# Reading an antibody interface with a Ylxp-like protein

The target, a Ylxp-like protein from Eubacteriales: MIIGSCKVYMNAPFSHSLKEKRMVVKSLIQKVRNKYNVSIAEVEDQDLHQSIVIGIVAVSTTTSHANSIVQNVVNYIEEISEADVIDSYIEII

The starting antibody Fv: VH: QITLKESGPTLVKPTQTLTLTCTFSGFSLTTGDVSISWIRQPPGKALEWLASIYGNDHKVNNPSLKSRLTVTKDTSKNQVVLTMTNMDPVDTATYYCARRDTAGSVEGGLDVWGQGTLVTVSS VL: DIQMTQSPSSLSTSVGDRVTITCRASQGVDDYFAWYQQKPGKAPKLLIYAASTLQSGVASRFSGSGSGTDFTFTISSLQPEDVATYFCQQHDDLPRTFGQGTKLEIK

Predicted starting complex, target first:
């Protein structure tokens, strides 16, 4: 069993409240879940209205496939998100 | 076993600065998925959230008290410190520290609490 | 600030009875909502998070329901050890706010 994981650091400079940030985060998570079979959640800075940290996990049988799934999810987030992606860190286990 | 314990003075005079220490064990406060919050409860009244500090040192304060509160941590001592300036008799309350761990539950509540410490503000 | 209003403020009932406590938020809070139990002289204990998810180690007679603005906490069959004050809490926006509490006693 191979696990692909990724942490995506994002910033929402347009957000003026925690509720506004959470709307952006929930929309993003739902869109990813609709398109990819991954586990996804906000994993850090949940009380900060302009900082978003998303965790993503995928299960696969090969390192190559696990990396491909996670990279595709990150690329999709960059494409669709209202928030800016600052950086991402991928780890295959 | 995860534990938190509040320590500090139990009697403070008006205008003085209160310093409370939360000592914890059984987990690490080093990443942004764990936070410690300070909450107070005046006698017979509702709980009031004061401030939170994350393991990555990010901080949030209750806006109504923002200028009076400072929260810091010392990970080498497993401690979080609350400093609250210009104490007034209305600040008399039991002060708690409590943990939130989002690694196990993103929408989770405050899952571990200290026993609390009563701070009385009187002349 | 989002105000959390609980009803009733106090309740006295018998062992074995069904207990219902309600909490209303002044604005929608989705399911960023929790219930706590506080016994006299003790710290609060988390019972329910995400409006309806039972915290690990909490008895199954406790339950929660609702979303948005209207939330309900239920004890299906009251036990003597359930004498406590119960608080709701929202964390959808800052500051995090708590209800004023419902004191539950046994007749």
């Amino acid at each position: 069993m191979i696990i692909g994981s990724c942490k995506v650091y994002m910033n929402a400079p347009f957000s003026h409240s925690l509720k506004e940030k959470r709307m952006v985060v929930k929309s993003l998570i739902q869109k990813v879940r609709n398109k990819y079979n991954v586990s996804i959640a906000e994993v850090e800075d949940q009380d900060l209205h302009q900082s978003i940290v998303i965790g993503i996990v995928a299960v696969s049988t090969t390192t190559s496939h696990a990396n491909s799934i996670v990279q595709n999810v990150v690329n999709y987030i960059e494409e669709i998100s209202e928030a800016d992606v600052i950086d991402s860190y991928i780890e295959i286990i | 076993q995860i534990t938190l314990k509040e320590s500090g003075p139990t009697l403070v005079k008006p205008t003085q600065t209160l310093t409370l220490t939360c000592t914890f064990s059984g987990f690490s406060l080093t990443t942004g998925d764990v936070s410690i919050s300070w909450i107070r409860q005046p006698p017979g009244k509702a709980l009031e959230w004061l401030a939170s500090i994350y393991g990555n040192d990010h901080k949030v304060n209750n806006p109504s008290l923002k200028s009076r509160l400072t929260v810091t941590k010392d990970t080498s001592k497993n401690q979080v410190v609350l400093t609250m300036t210009n104490m007034d008799p209305v600040d008399t309350a039991t002060y708690y520290c409590a943990r939130r761990d989002t690694a196990g539950s993103v929408e989770g509540g405050l899952d571990v609490w200290g026993q609390g410490t009563l701070v009385t503000v009187s002349s | 600030d989002i105000q959390m209003t609980q009803s009733p403020s106090s309740l006295s009932t018998s062992v074995g009875d069904r207990v219902t406590i309600t909490c209303r938020a002044s604005q929608g809070v989705d399911d960023y909502f929790a219930w706590y139990q506080q016994k006299p002289g003790k710290a609060p204990k988390l019972l329910i998070y995400a409006a309806s998810t039972l915290q690990s180690g909490v008895a199954s007679r406790f339950s929660g329901s609702g979303s948005g603005t209207d939330f309900t906490f239920t004890i299906s069959s009251l036990q003597p050890e359930d004498v406590a004050t119960y608080f709701c809490q929202q964390h959808d926006d800052l500051p995090r706010t708590f209800g004023q509490g419902t004191k539950l006693e046994i007749k």

The site combines a basic helix (L18, K19, R22), preceded by H16 and S17, with a largely acidic loop from V43 to H49 and the strand residue S51.

Antibody residues carry HC or LC for heavy or light chain, numbered sequentially along each; unprefixed residues are the target's. Each trial mutates the template, the best design so far. All structures and binding effects here are computed, not measured.

## The heavy-chain loops and their neighbors

Is the HC N56->T, HC K59->P variant a poorer binder than the starting template? Yes, it is predicted to be poorer. Neither design is placed reliably on the target, so contacts cannot say why.

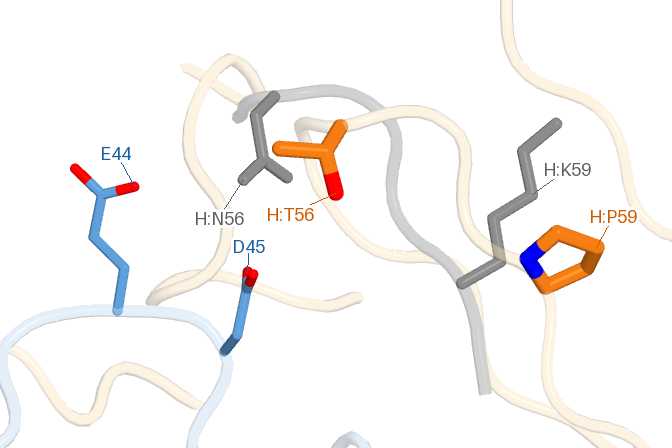
HC N56->T and HC K59->P near E44 and D45, with old side chains gray, new ones orange and target residues blue. Each close-up shows one of several predicted models, with close polar atoms joined by dashes; the discussion ignores those that don't recur across predictions.

True or false: HC G32->S, HC H58->R and HC S105->N together would outperform the template. True, by a wide predicted margin, and this becomes the template. In the now well-defined complex, HC R58 forms a salt bridge with D45, hydrogen-bonds to S51 and lies against L48. HC S32 bonds to D45, while HC N105 makes no lasting contact. A long, positive arginine plausibly suits the acidic loop, though this trial does not isolate it.

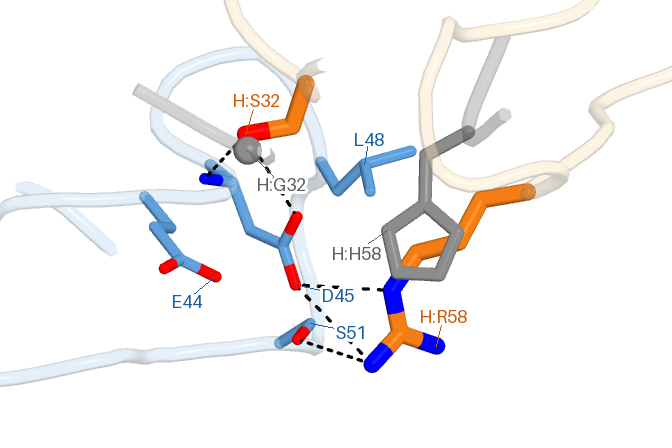
HC H58->R and HC G32->S with E44, D45, L48 and S51.

Are HC V60->L, HC R100->N and LC D93->E likely to make the antibody stickier? No, predicted binding is about unchanged, and the template stays. HC L60 rests on L48 and LC E93 pairs with K19, but the salt bridge from HC R100 to D47 disappears. Gains and losses may cancel.

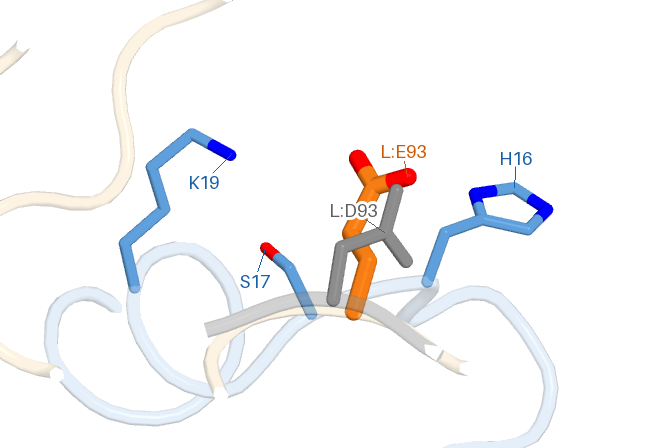
LC D93->E with H16, S17 and K19.

Is the HC R100->S, HC V106->P, LC D92->L variant worse at binding? Yes, it is predicted to be far worse, with no dependable placement. It removes the charges that paired HC R100 with D47 and LC D92 with K19, possibly weakening both halves of the interface.

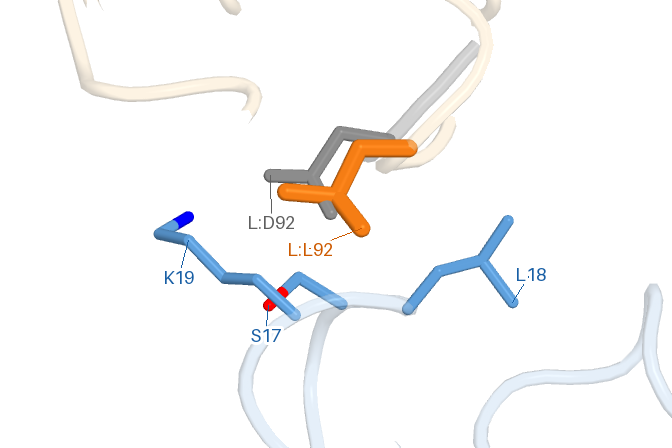
LC D92->L laid onto the template's pose, with S17, L18 and K19.

With HC Y54->L, LC D31->F and LC D92->S, is binding tightened or loosened? Greatly loosened, by the look of the model, whose pose is uncertain. Leucine cannot replace the hydrogen bond from HC Y54 to D47, and acidic partners of R22 and K19 are gone.

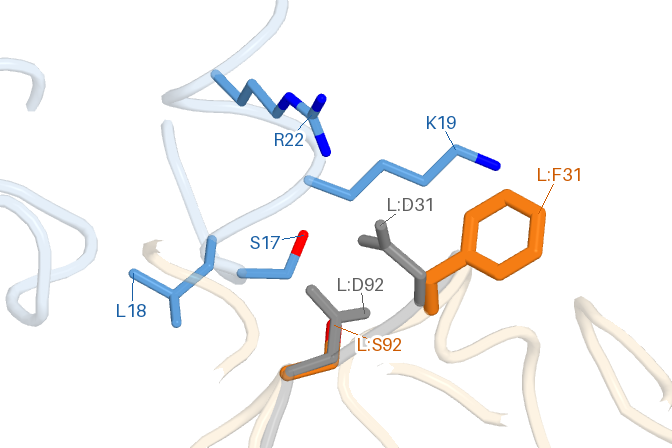
LC D92->S and LC D31->F with S17, L18, K19 and R22.

Is the HC S32->G, HC R100->K, HC V106->A variant a poorer binder? No, it is predicted to be much better and becomes the template. The restored HC G32 bonds through its backbone to E44 and D45, so the serine was dispensable. HC K100 keeps the D47 salt bridge, and HC A106 still touches Q46. HC T102 gains a hydrogen bond to Q46, and LC R96 to the D47 backbone. Smaller side chains may let the loops settle closer.

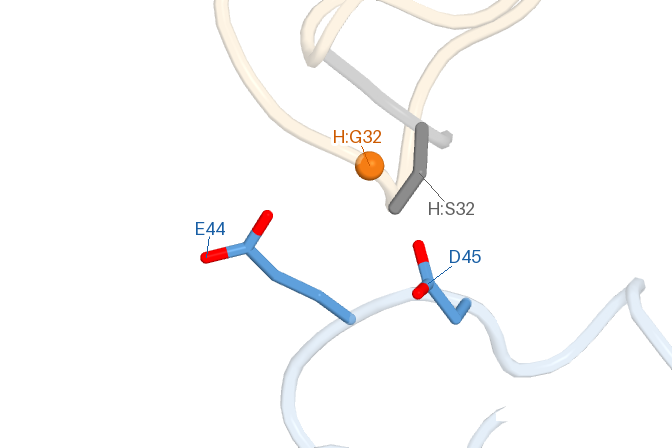
HC S32->G with E44 and D45.

## Around R22 and the acidic loop

True or false: HC E107->D with LC H91->F would outperform the template. False, it is expected to underperform. The shorter acid still pairs with R22, and LC F91 loses only a glancing touch on D47, so the contacts explain little.

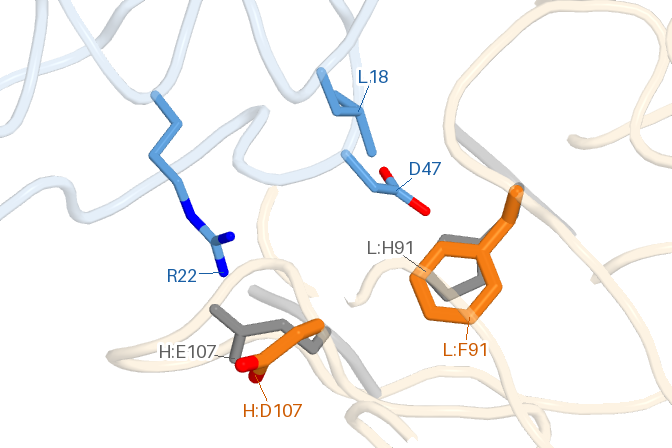
HC E107->D and LC H91->F with L18, R22 and D47.

Are HC T31->Y, HC D33->V and LC D30->W likely to make the antibody stickier? No, it is modelled as far less sticky. HC Y31 only grazes E44, while HC V33 leans on it. LC W30 spreads over K19, R22 and M23 but gives up the R22 salt bridge, suggesting that added packing does not replace charge pairing here.

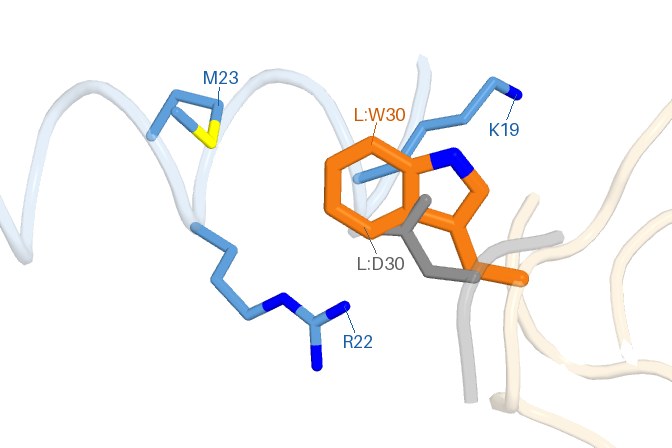
LC D30->W with K19, R22 and M23.

Is the HC G32->D, HC Y54->A variant worse at binding? Yes, much worse in the prediction, with no settled pose. The new aspartate may repel E44 and D45, and alanine removes the ring that covered D47 and L48.

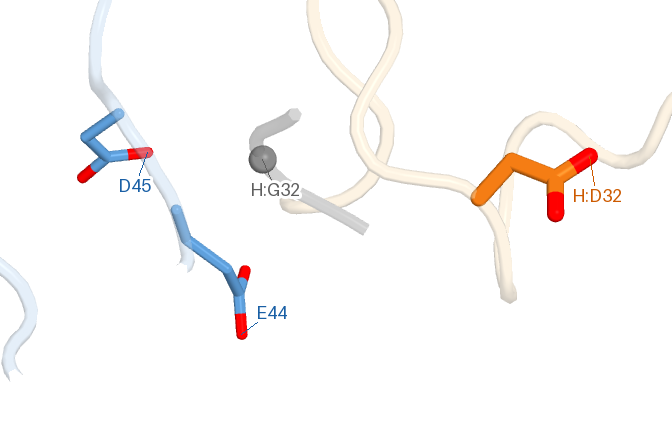
HC G32->D laid onto the template's pose, with E44 and D45.

With HC R58->H, HC K100->R and HC E107->Y, is binding tightened or loosened? Sharply loosened, the model suggests. HC H58 keeps L48 but loses the D45 salt bridge, and HC Y107 and LC D31 no longer pair with R22. HC R100 still holds D47, yet brings positive charge near R22, probably adding repulsion.

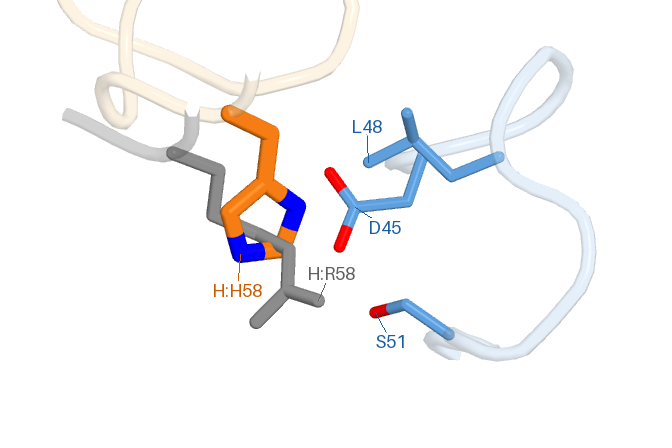
HC R58->H with D45, L48 and S51.

Is the HC N56->K, LC L94->H, LC R96->Y variant a poorer binder? Yes, far poorer by prediction. HC K56 trades a D45 hydrogen bond for an E44 salt bridge, and LC H94 contacts L18 and D47 instead of H49. LC Y96 bonds to D47 without offsetting its charge. The pose shifts and HC E107 loses its R22 pairing, so the new contacts seem to come at a cost.

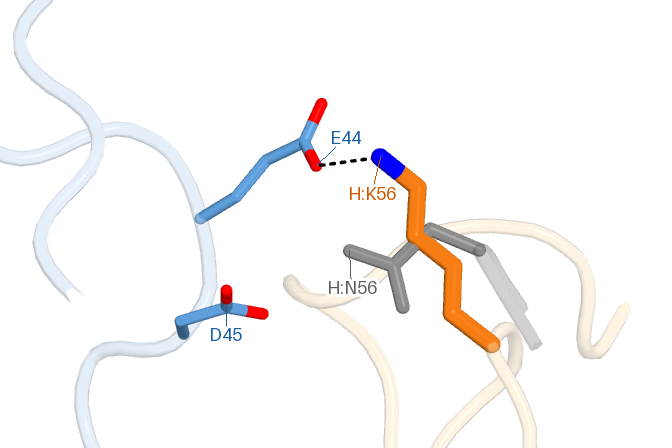
HC N56->K with E44 and D45.

True or false: HC Y54->S, HC R58->H and HC A106->E would beat the template. False, predicted binding falls steeply and the placement is unreliable. Losing the ring at D47 and the arginine at D45, while adding an acid near Q46, likely mismatches this negative loop.

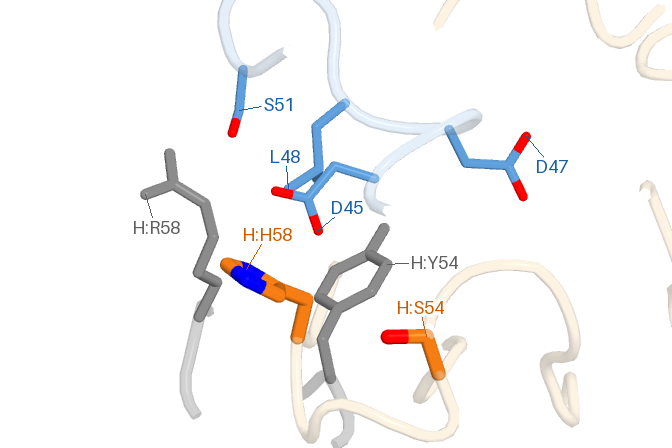
HC R58->H and HC Y54->S with D45, D47, L48 and S51.

## The light chain along the helix

Are HC R58->H, LC D92->E and LC D93->S likely to make the antibody stickier? No, much less sticky, as computed. HC H58 offers D45 a hydrogen bond in place of a salt bridge, and LC S93 stays peripheral. LC E92 bonds to S17 and loses the K19 salt bridge, hinting that an acid's length matters as well as its charge.

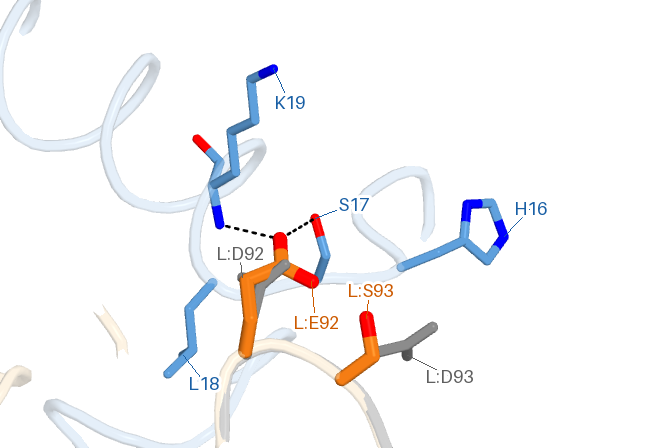
LC D92->E and LC D93->S with H16, S17, L18 and K19.

Is the LC G28->M, LC D30->N, LC D92->S variant worse at binding? Yes, it is expected to be far worse. Backbone bonds to L18 and K19 survive, but the neutral LC N30 and LC S92 forfeit salt bridges to R22 and K19. LC M28 packs against K19 and LC D93 now pairs with it, apparently without compensating.

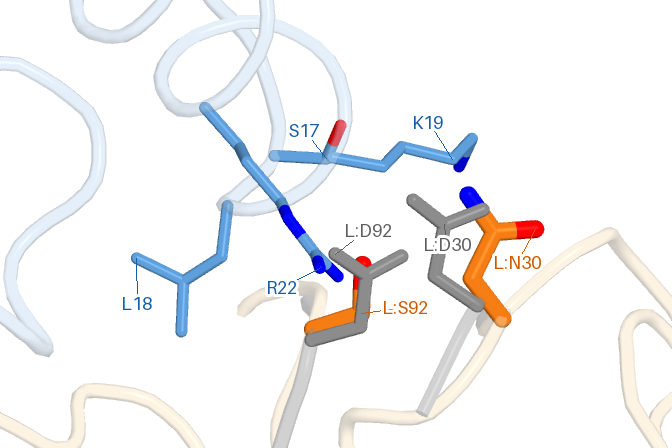
LC D92->S and LC D30->N with S17, L18, K19 and R22.

With HC D33->S, LC L94->Y and LC R96->W, is binding tightened or loosened? Greatly loosened, going by the model. HC S33 remains marginal, and LC Y94 meets L18 and D47 rather than H49. LC W96 merely rests against D47, which loses that salt bridge and its bond to HC Y54. An acid surrounded by fewer polar partners is probably costly.

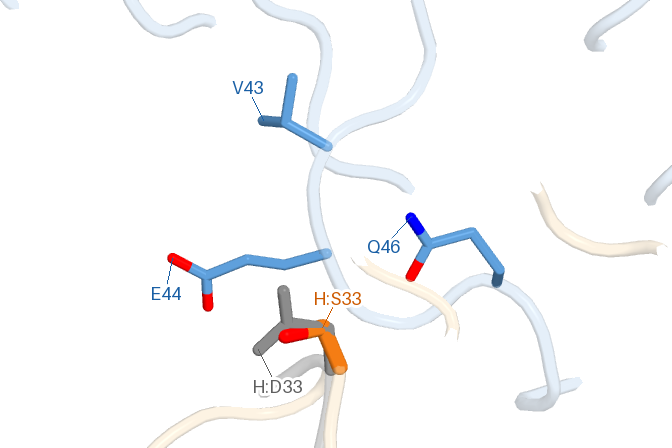
HC D33->S with V43, E44 and Q46.

Is the HC S35->G, HC E107->L, LC D30->E variant a poorer binder? Yes, its predicted binding is much poorer. HC G35 and HC L107 make no stable contact, and LC E30 pairs with K26 instead of R22. Although R22 picks up LC D92, it also loses HC E107 and LC D31, which may explain the drop.

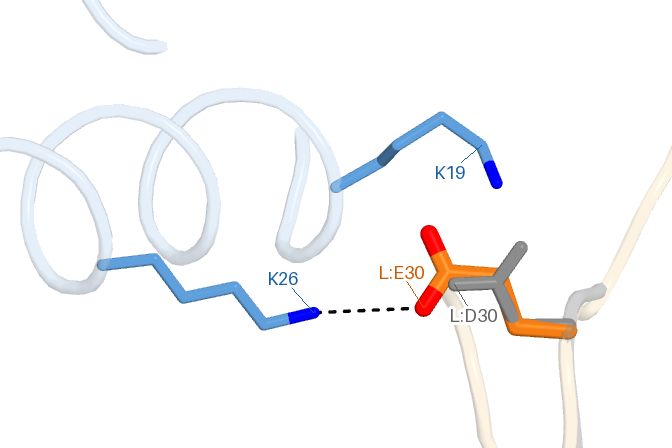
LC D30->E with K19 and K26, the template laid onto the new pose.

True or false: HC T102->I, LC D92->E and LC L94->Y would outperform the template. False, the variant is predicted to fall far short, with no trustworthy pose. Isoleucine lacks the hydroxyl that bonded to Q46, and the larger LC side chains may fit poorly at K19 and H49.

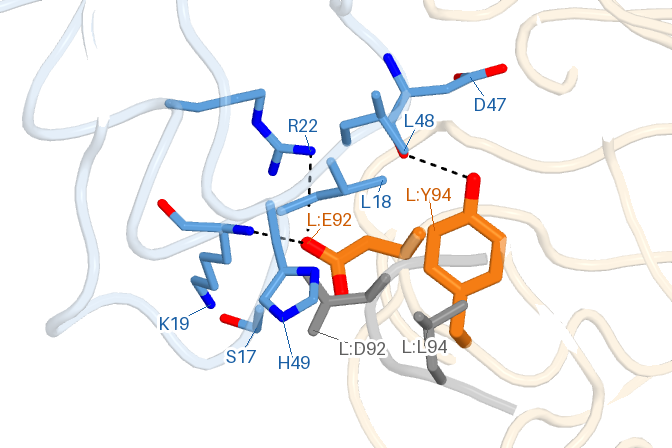
LC D92->E and LC L94->Y with L18, K19, D47, H49 and their neighbors.

Are HC G104->N and LC D93->A likely to make the antibody stickier? Yes, it is predicted to be stickier and becomes the template. HC N104 loses glycine's faint touch on Q46, and LC A93 brushes S17 as well as H16. These small changes do not explain the gain.

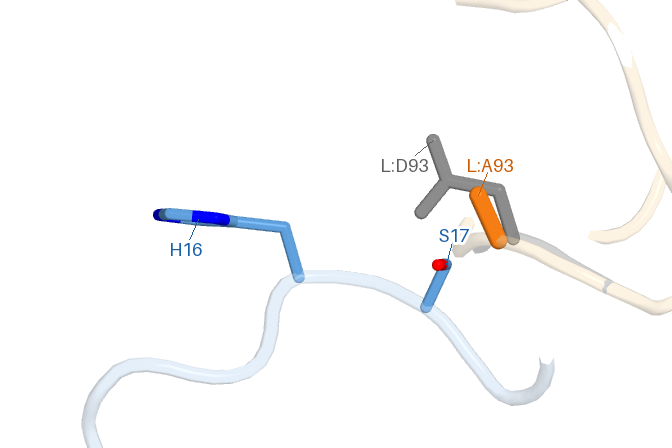
LC D93->A with H16 and S17.

## The whole interface

The best design overall: VH: QITLKESGPTLVKPTQTLTLTCTFSGFSLTTGDVSISWIRQPPGKALEWLASIYGNDRKVNNPSLKSRLTVTKDTSKNQVVLTMTNMDPVDTATYYCARKDTANNAEGGLDVWGQGTLVTVSS VL: DIQMTQSPSSLSTSVGDRVTITCRASQGVDDYFAWYQQKPGKAPKLLIYAASTLQSGVASRFSGSGSGTDFTFTISSLQPEDVATYFCQQHDALPRTFGQGTKLEIK

It carries HC H58->R, HC R100->K, HC G104->N, HC S105->N, HC V106->A and LC D93->A. It is predicted to bind far better than the start, with a confidently modelled interface.

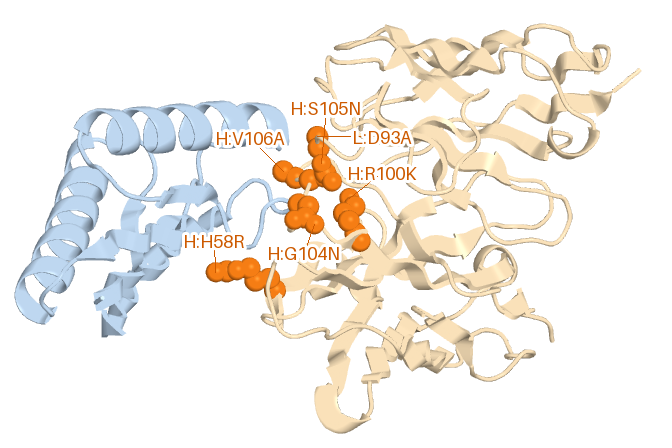
The final complex, target pale blue and antibody pale orange, with side chains that differ from the start as orange spheres.

At the acidic loop, the predictions favor positive charges and hydrogen-bond donors: HC R58 and HC N56 for D45, and HC K100, LC R96 and HC Y54 for D47. They also favor compact residues nearby, with HC G32 offering its backbone to E44 and D45, and HC T102 and HC A106 meeting Q46. HC Y54 and HC R58 cover L48, while LC L94 covers H49.

At the basic helix, they favor acids: LC D92 for K19, and LC D30, LC D31 and HC E107 for R22, with the ring of LC Y32 packed alongside.

Because mutations came in groups, these preferences are inferences. The predictions argue against swapping paired charges for neutral or bulky side chains, adding acids beside the acidic loop, shrinking HC Y54, or assuming that aspartate and glutamate are interchangeable in a salt bridge.